# A nanobody against a Flavobacterium DUF3887 protein

The binder covers a surface where helices rich in aromatic residues lie beside a β-strand. This surface belongs to a DUF3887 domain-containing protein from an unclassified Flavobacterium, and the binder is a nanobody (VHH). All structures and binding outcomes here are computed predictions, not laboratory measurements.

Target sequence: MKTGFLLLFLLTSGLKGFSQSTVHKNAVDVFLLRYNENNFNGIYESFSTKMREAHTKEYYLSFFSRVKQEYGRLTLLELLQYKETASHKTRGEYNGNFESGNLTVRISTDSENRIIGLYFLKGDIFL

Starting nanobody: EVQLVESGGGLVQPGGSLRLSCTTSTSILNFYAMGWYRQAPGKQRELVASITRDGSTNYADSMKGRFTISRDNARNTVFLEMNNLTTEDTAVYYCNAREDPSGLLGFQYWGQGTQVTVSS

Here is the predicted structure of the unmutated complex.
Amino acid sequence: MKTGFLLLFLLTSGLKGFSQSTVHKNAVDVFLLRYNENNFNGIYESFSTKMREAHTKEYYLSFFSRVKQEYGRLTLLELLQYKETASHKTRGEYNGNFESGNLTVRISTDSENRIIGLYFLKGDIFL
Amino acid sequence: EVQLVESGGGLVQPGGSLRLSCTTSTSILNFYAMGWYRQAPGKQRELVASITRDGSTNYADSMKGRFTISRDNARNTVFLEMNNLTTEDTAVYYCNAREDPSGLLGFQYWGQGTQVTVSS
């Protein structure tokens, strides 16, 4: 049974495209921790160069401060869908349980585990 | 709270026309872009048309020349004019709004969708 589970993980390594990678999960867990600690600078530093250059640092810090003020702590990110896209980029979509409401959170990472996209989705969301 | 409400869907014969509307609860000028997506049964949701705050439009190739996106800023409404409809246009049509010009960070908002059915 346990040997079969270990072998299943090894045999399903070619199927990791349908399950959340450990690297992507760690990035999401770090995001959750830093968000709740108001460490928005730490979130900014986890961004890819392209993402950091798209807006000022103040823009990003202000954006997360607004989210935190409106929605509060993020208590749970429950995985809804995970995809590996071209060039080993990953996208996870999560049911985000905040103190003051729910949002679907989409977090994308690159092969170096940097955040390359981060969205809060409202309304009738397709996955 | 931002809300998007689609209307104007329905049953239409092939070759017919429909006009979809999407009304927002806030000024549409607060968004970088608004657009229409559609999803047919068993298919992935696809872009139909989008319009940016500065008025630039983008259309999926298969809709080019048949569909027109426009807006009325005073009424906080975006329209999709659909002409020469075929059965392949049957889908639920969704309104979308995006806050962020980079497309890398921010809020996105989706309406509940409106059904368009093209059949004889």
């Amino acid at each position: 049974m346990k040997t079969g589970f270990l072998l299943l993980f090894l045999l399903t390594s070619g199927l990791k495209g349908f399950s959340q990678s450990t690297v992507h999960k760690n990035a999401v867990d770090v995001f959750l921790l830093r968000y709740n600690e108001n460490n928005f600078n730490g979130i900014y530093e986890s961004f890819s160069t392209k993402m950091r250059e798209a807006h000022t640092k103040e823009y990003y810090l202000s954006f997360f401060s607004r989210v935190k003020q409106e929605y509060g702590r993020l208590t749970l990110l429950e995985l809804l869908q995970y995809k590996e896209t071209a060039s080993h980029k990953t996208r996870g979509e999560y049911n985000g349980n905040f103190e003051s409401g729910n949002l679907t959170v989409r977090i994308s990472t690159d092969s170096e585990n940097r955040i390359i996209g981060l969205y809060f989705l409202k309304g009738d969301i397709f996955l | 709270e931002v809300q998007l409400v689609e209307s104007g869907g329905g049953l239409v014969q092939p070759g017919g026309s429909l006009r979809l509307s999407c009304t927002t609860s806030t000024s549409i000028l607060n968004f970088y872009a608004m657009g229409w997506y559609r999803q047919a049964p068993g298919k992935q949701r696809e872009l139909v048309a989008s319009i940016t705050r500065d008025g630039s439009t983008n259309y999926a190739d298969s809709m080019k020349g048949r569909f027109t996106i426009s807006r009325d800023n005073a009424r906080n409404t975006v329209f999709l004019e659909m002409n020469n409809l075929t059965t392949e246009d049957t889908a639920v049509y969704y309104c979308n709004a995006r806050e962020d010009p980079s497309g890398l960070l921010g809020f996105q908002y989706w309406g509940q969708g409106t059904q368009v059915t093209v059949s004889s």

Residues are numbered sequentially along each chain, not by an antibody scheme. At the start, the nanobody's CDR3 and neighboring W110 pair their backbone with target L118, F120 and K122, while binder L105 and F107 rest against the helices.

## The strand pairing and its side chains

Adding L104N + L105V + Q108E to the binder is predicted to make binding tighter. Binder N104 gives up leucine's contact with target K50 but gains a hydrogen bond to the backbone of target I116. The smaller V105 keeps target Y60 and F63 and picks up F47, losing M51, Y59 and L118. Binder E108 retains glutamine's contacts and adds a salt bridge to target R106. The new polar contacts plausibly drive the gain, though no mutation is tested alone. All three are carried forward.

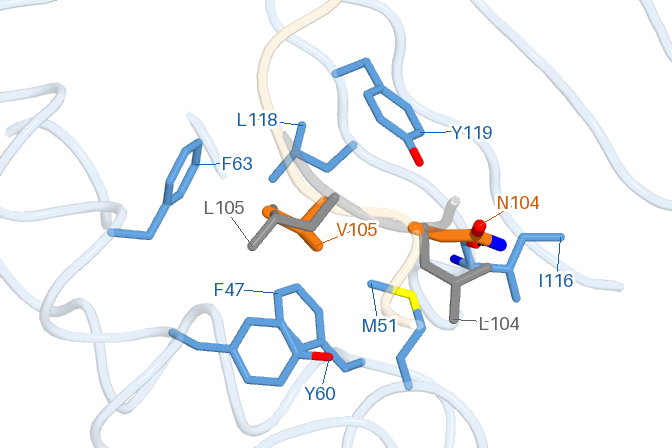
L105V and L104N near target F47, Y60, F63 and I116, with old side chains in gray, new ones in orange and target residues in blue. Here and below, any dashes link polar atoms that lie close in one sampled model; a bond that most other predictions lack is treated as absent in the text.

Under L29S + T52R + V105F + F107L, predicted binding is about the same. Binder F105 reaches more of the helical face than valine, adding target M51, Y59 and F64, while L107 loses target V67, Y71 and K122 and gains L103. A gain at one position may offset a loss at the other. Binder positions 29 and 52 make no lasting contact, and the variant is not kept.

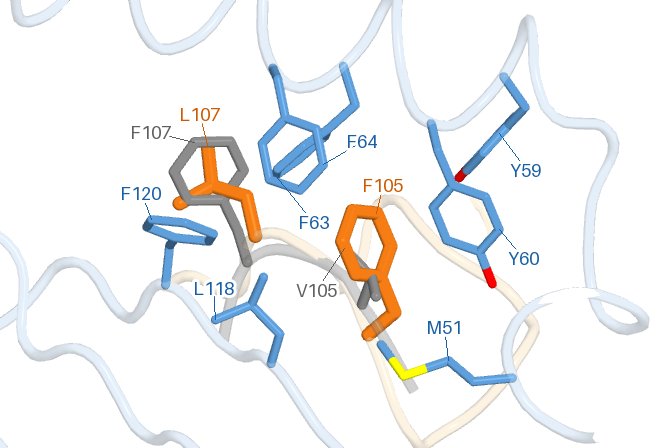
V105F and F107L among target M51, Y59, F63, F64 and F120.

Were the binder to take on D100S + N104Q + G106D + F107S, the expected result would be a large loss of binding. The variant cannot be placed reliably, so only the old contacts offer clues. Serine probably cannot replace the ring of binder F107 against target F63, V67 and F120, and aspartate adds bulk and charge where binder G106 pairs with the strand.

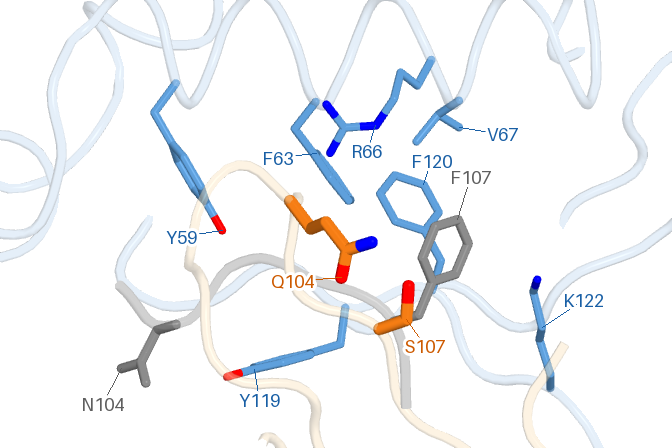
F107S and N104Q laid onto the earlier design's pose, near target F63, V67, Y119 and F120.

## The CDR3 turn and the edges of the site

D100L likely makes a poorer binder than the best design so far, by prediction. Aspartate's hydrogen bond to target H55 gives way to leucine packing against H55 and Y59, while binder N104 loses its contacts with target M51 and I116. The bulky hydrophobic side chain may pull the loop into a less favorable position.

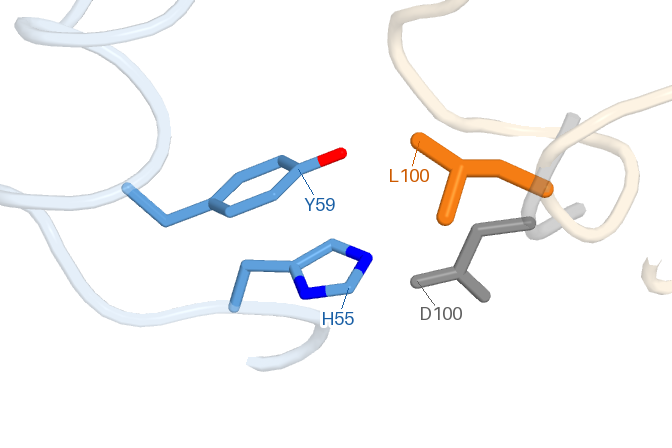
D100L beside target H55 and Y59.

P101L + N104M + E108F + Y109S, when placed in the best design so far, shifts predicted binding sharply for the worse. No dependable arrangement of the complex emerges. Phenylalanine cannot form the salt bridge to target R106, methionine lacks asparagine's hydrogen-bonding amide, and serine offers target K122 much less surface than tyrosine. Any of these could contribute.

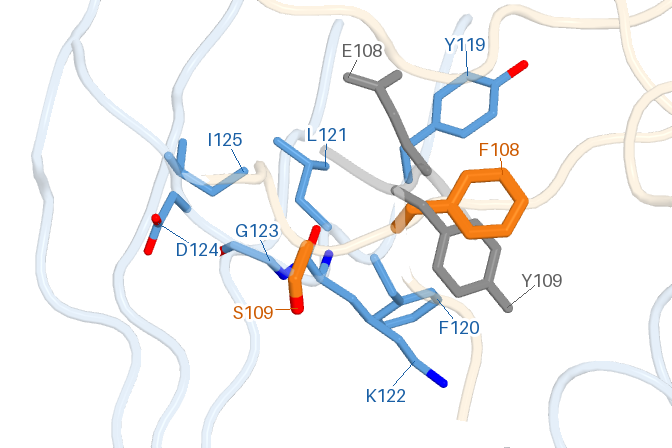
E108F and Y109S laid onto the earlier design's pose, along target Y119, L121 and K122.

Adding D100N + P101A + V105G is expected to make binding far weaker. The new contacts are uncertain, but glycine removes the binder side chain that sits against target F47, Y60 and F63. Losing a proline while gaining a glycine may also leave the loop too flexible.

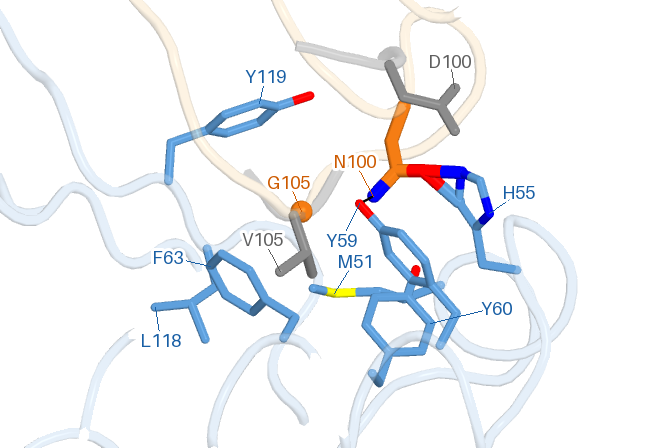
V105G and D100N with target H55, Y59, Y60 and F63.

Under G103Y, modelled binding is worse. The binder's glycine only grazes the helices, whereas tyrosine lies against target A54, H55 and Y59 and makes a backbone hydrogen bond to Y60. However, the hydrogen bonds from binder D100 to target H55 and from binder N104 to target I116 disappear. Making room for the ring seems to cost more than its contacts return.

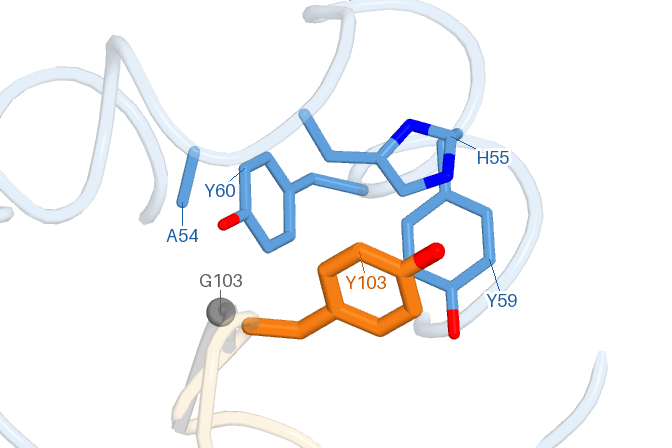
G103Y against target A54, H55, Y59 and Y60.

Were the binder to take on P101A + S102G + E108D, the predicted result would be a loss of binding. Binder positions 101 and 102 only skim the target before and after. Binder D108 keeps the backbone pairing and the salt bridge to target R106, but no longer rests on target Y119. Glutamate's extra methylene may therefore matter, although a looser loop could also explain the loss.

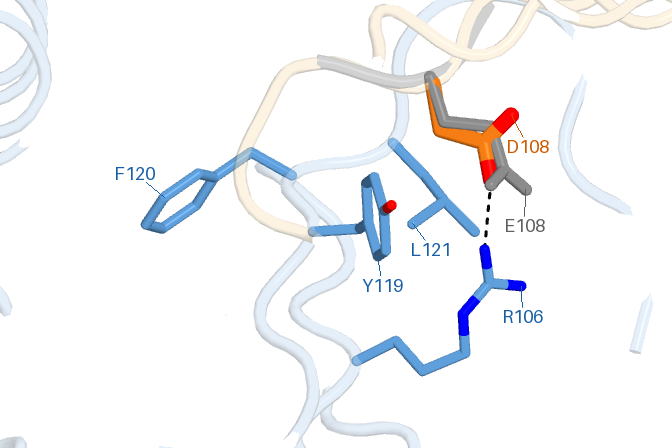
E108D with target R106, Y119, F120 and L121.

## Between the helices and the strand

R98D + G103W + G106W gives what is expected to be a far poorer binder than the best design so far. Aspartate removes the like-charge approach of binder R98 to target R106, but also the arginine that lies on target Y119. With no trustworthy structure, the likeliest inference is crowding, since tryptophans replace glycines beside the helices and within the strand pairing.

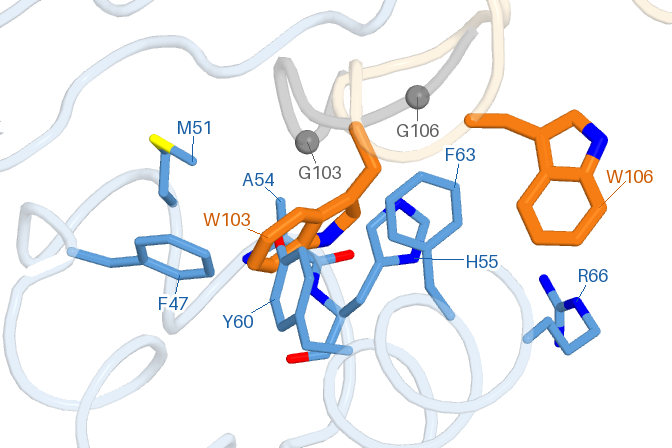
G106W and G103W laid onto the earlier design's pose, near target M51, H55, Y60 and F63.

R98E + S102V + F107M, when placed in the best design so far, lowers computed binding steeply. The binder's position is again unresolved. Flexible methionine may fill the aromatic patch at target F63, Y71 and F120 less well than phenylalanine, and reversing the charge at binder position 98 does not rescue the combination.

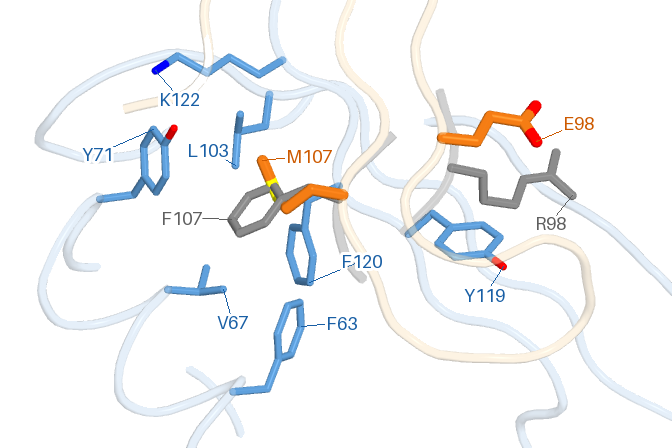
F107M and R98E with target F63, V67, Y71, Y119 and F120.

Adding E99Q + G103Y + N104Q + Y109Q is predicted to weaken binding greatly. G103Y is already unfavorable alone. The longer amide at binder position 104 may also miss target I116, and Y109Q takes a ring away from target K122, but the modelled complex is too uncertain to confirm either effect.

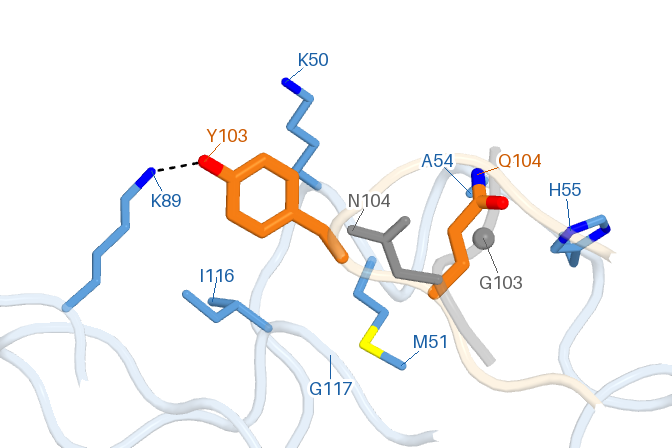
N104Q and G103Y with target M51, A54, H55 and I116.

Under G103P + V105R + F107W + Y109F, predicted binding is far worse. No clear binding mode remains. Arginine would put a charge among target F47, Y60 and F63, proline restricts the turn, and tryptophan may be too large for the space that binder F107 occupies.

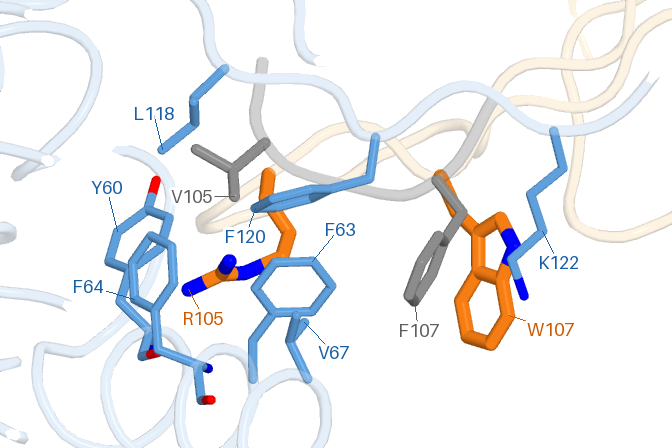
F107W and V105R laid onto the earlier design's pose, among target Y60, F63, V67 and F120.

Were the binder to take on G103D + N104M + F107Y + Y109H, a large loss of binding would be expected. The variant gives up both the glycine in the turn and the asparagine that bonds to target I116, and alters both rings that touch target K122. Without a reliable placement, the loss cannot be assigned to any one mutation.

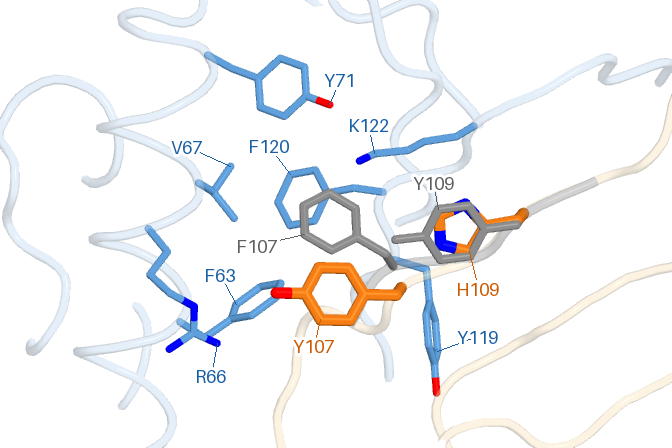
F107Y and Y109H laid onto the earlier design's pose, near target F63, V67, Y71 and K122.

## The helical face and its rim

With V105F alone, the prediction is a better binder than the best design so far. Phenylalanine keeps valine's contacts with target F47, Y60 and F63, extends to M51, Y59, F64 and L118, and makes a backbone hydrogen bond to Y119. The ring appears to fill a hydrophobic pocket that valine leaves partly empty, outweighing lost contacts of binder N104 with target M51 and binder F107 with target Y71. This supports the idea that F107L masked the benefit earlier. V105F is carried forward.

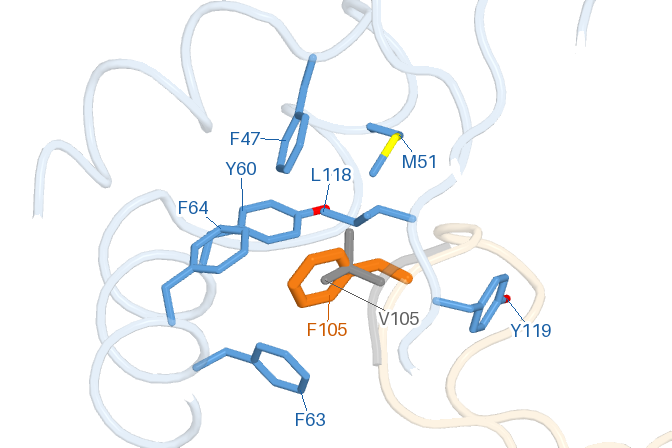
V105F among target F47, M51, Y60, F63, F64 and L118.

F31L + R53S + N104D + F105V, when placed in the best design so far, shifts predicted binding strongly downward. Binder positions 31 and 53 have no stable target contact either way. Returning to valine surrenders target M51, Y59 and F64. Binder D104 still pairs with target L118 but loses the bond to the I116 backbone, perhaps because aspartate's side chain cannot donate a hydrogen bond as asparagine's can.

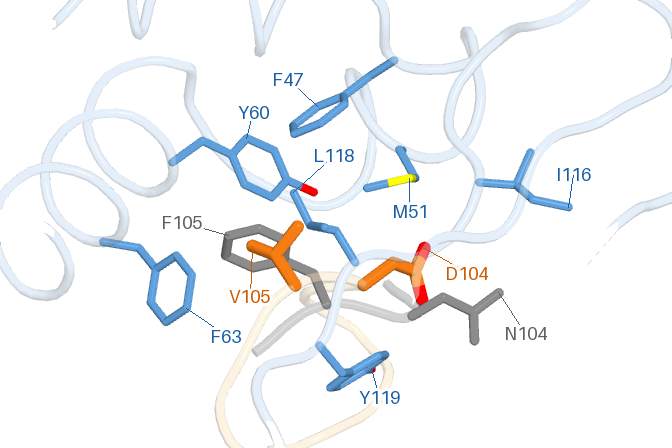
F105V and N104D with target F47, M51, F63, I116 and L118.

Adding T52R + D100G + S102G + F107Y is expected to make binding tighter. Binder Y107 keeps target F63, F120 and K122 and also reaches V67. Binder G100 loses the hydrogen bond to target H55, against which binder P101 now settles. Binder G103 and N104 gain backbone hydrogen bonds to target Y119, although the bond to target I116 goes, and binder R98 no longer sits close to target R106. Binder R52 makes no steady contact. The glycines may let the turn reseat, but no single mutation can be credited. All four are kept.

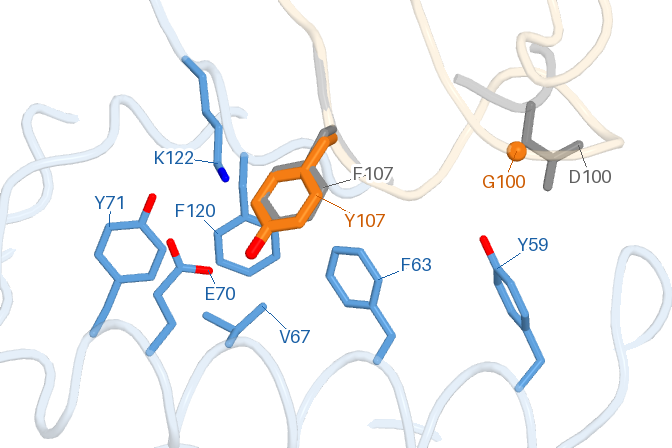
F107Y and D100G with target Y59, F63, V67, F120 and K122.

## The whole interface

The best design overall carries T52R + D100G + S102G + L104N + L105F + F107Y + Q108E. It is predicted to bind far better than the starting nanobody, with moderate confidence in the modelled interface.

Final nanobody: EVQLVESGGGLVQPGGSLRLSCTTSTSILNFYAMGWYRQAPGKQRELVASIRRDGSTNYADSMKGRFTISRDNARNTVFLEMNNLTTEDTAVYYCNAREGPGGNFGYEYWGQGTQVTVSS

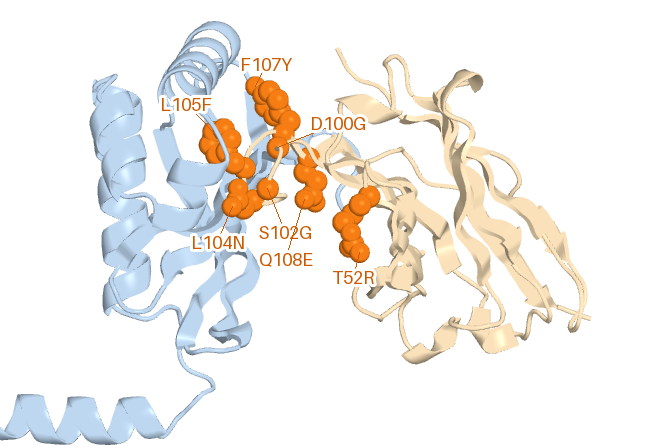
The final complex, with the target in pale blue, the binder in pale orange and side chains that differ from the start as orange spheres.

The predictions favor a binder whose backbone at positions 104, 106, 108 and 110 pairs with target L118, F120 and K122. On that frame, the clearest preference is phenylalanine at binder position 105, filling the hydrophobic pocket. Evidence from combined mutations favors phenylalanine or tyrosine at 107, asparagine at 104, and glutamate at 108, which reaches both target R106 and Y119. The binder's turn does best with small residues, especially glycine at 103.

The predictions argue directly against leucine at binder position 100 and tyrosine at 103. Less directly, they argue against replacing binder G106 or Y109, putting glycine or a charge at 105, or removing the ring at 107. Extra contacts appear to help when they fill the pocket, and to hurt when they add bulk to the turn.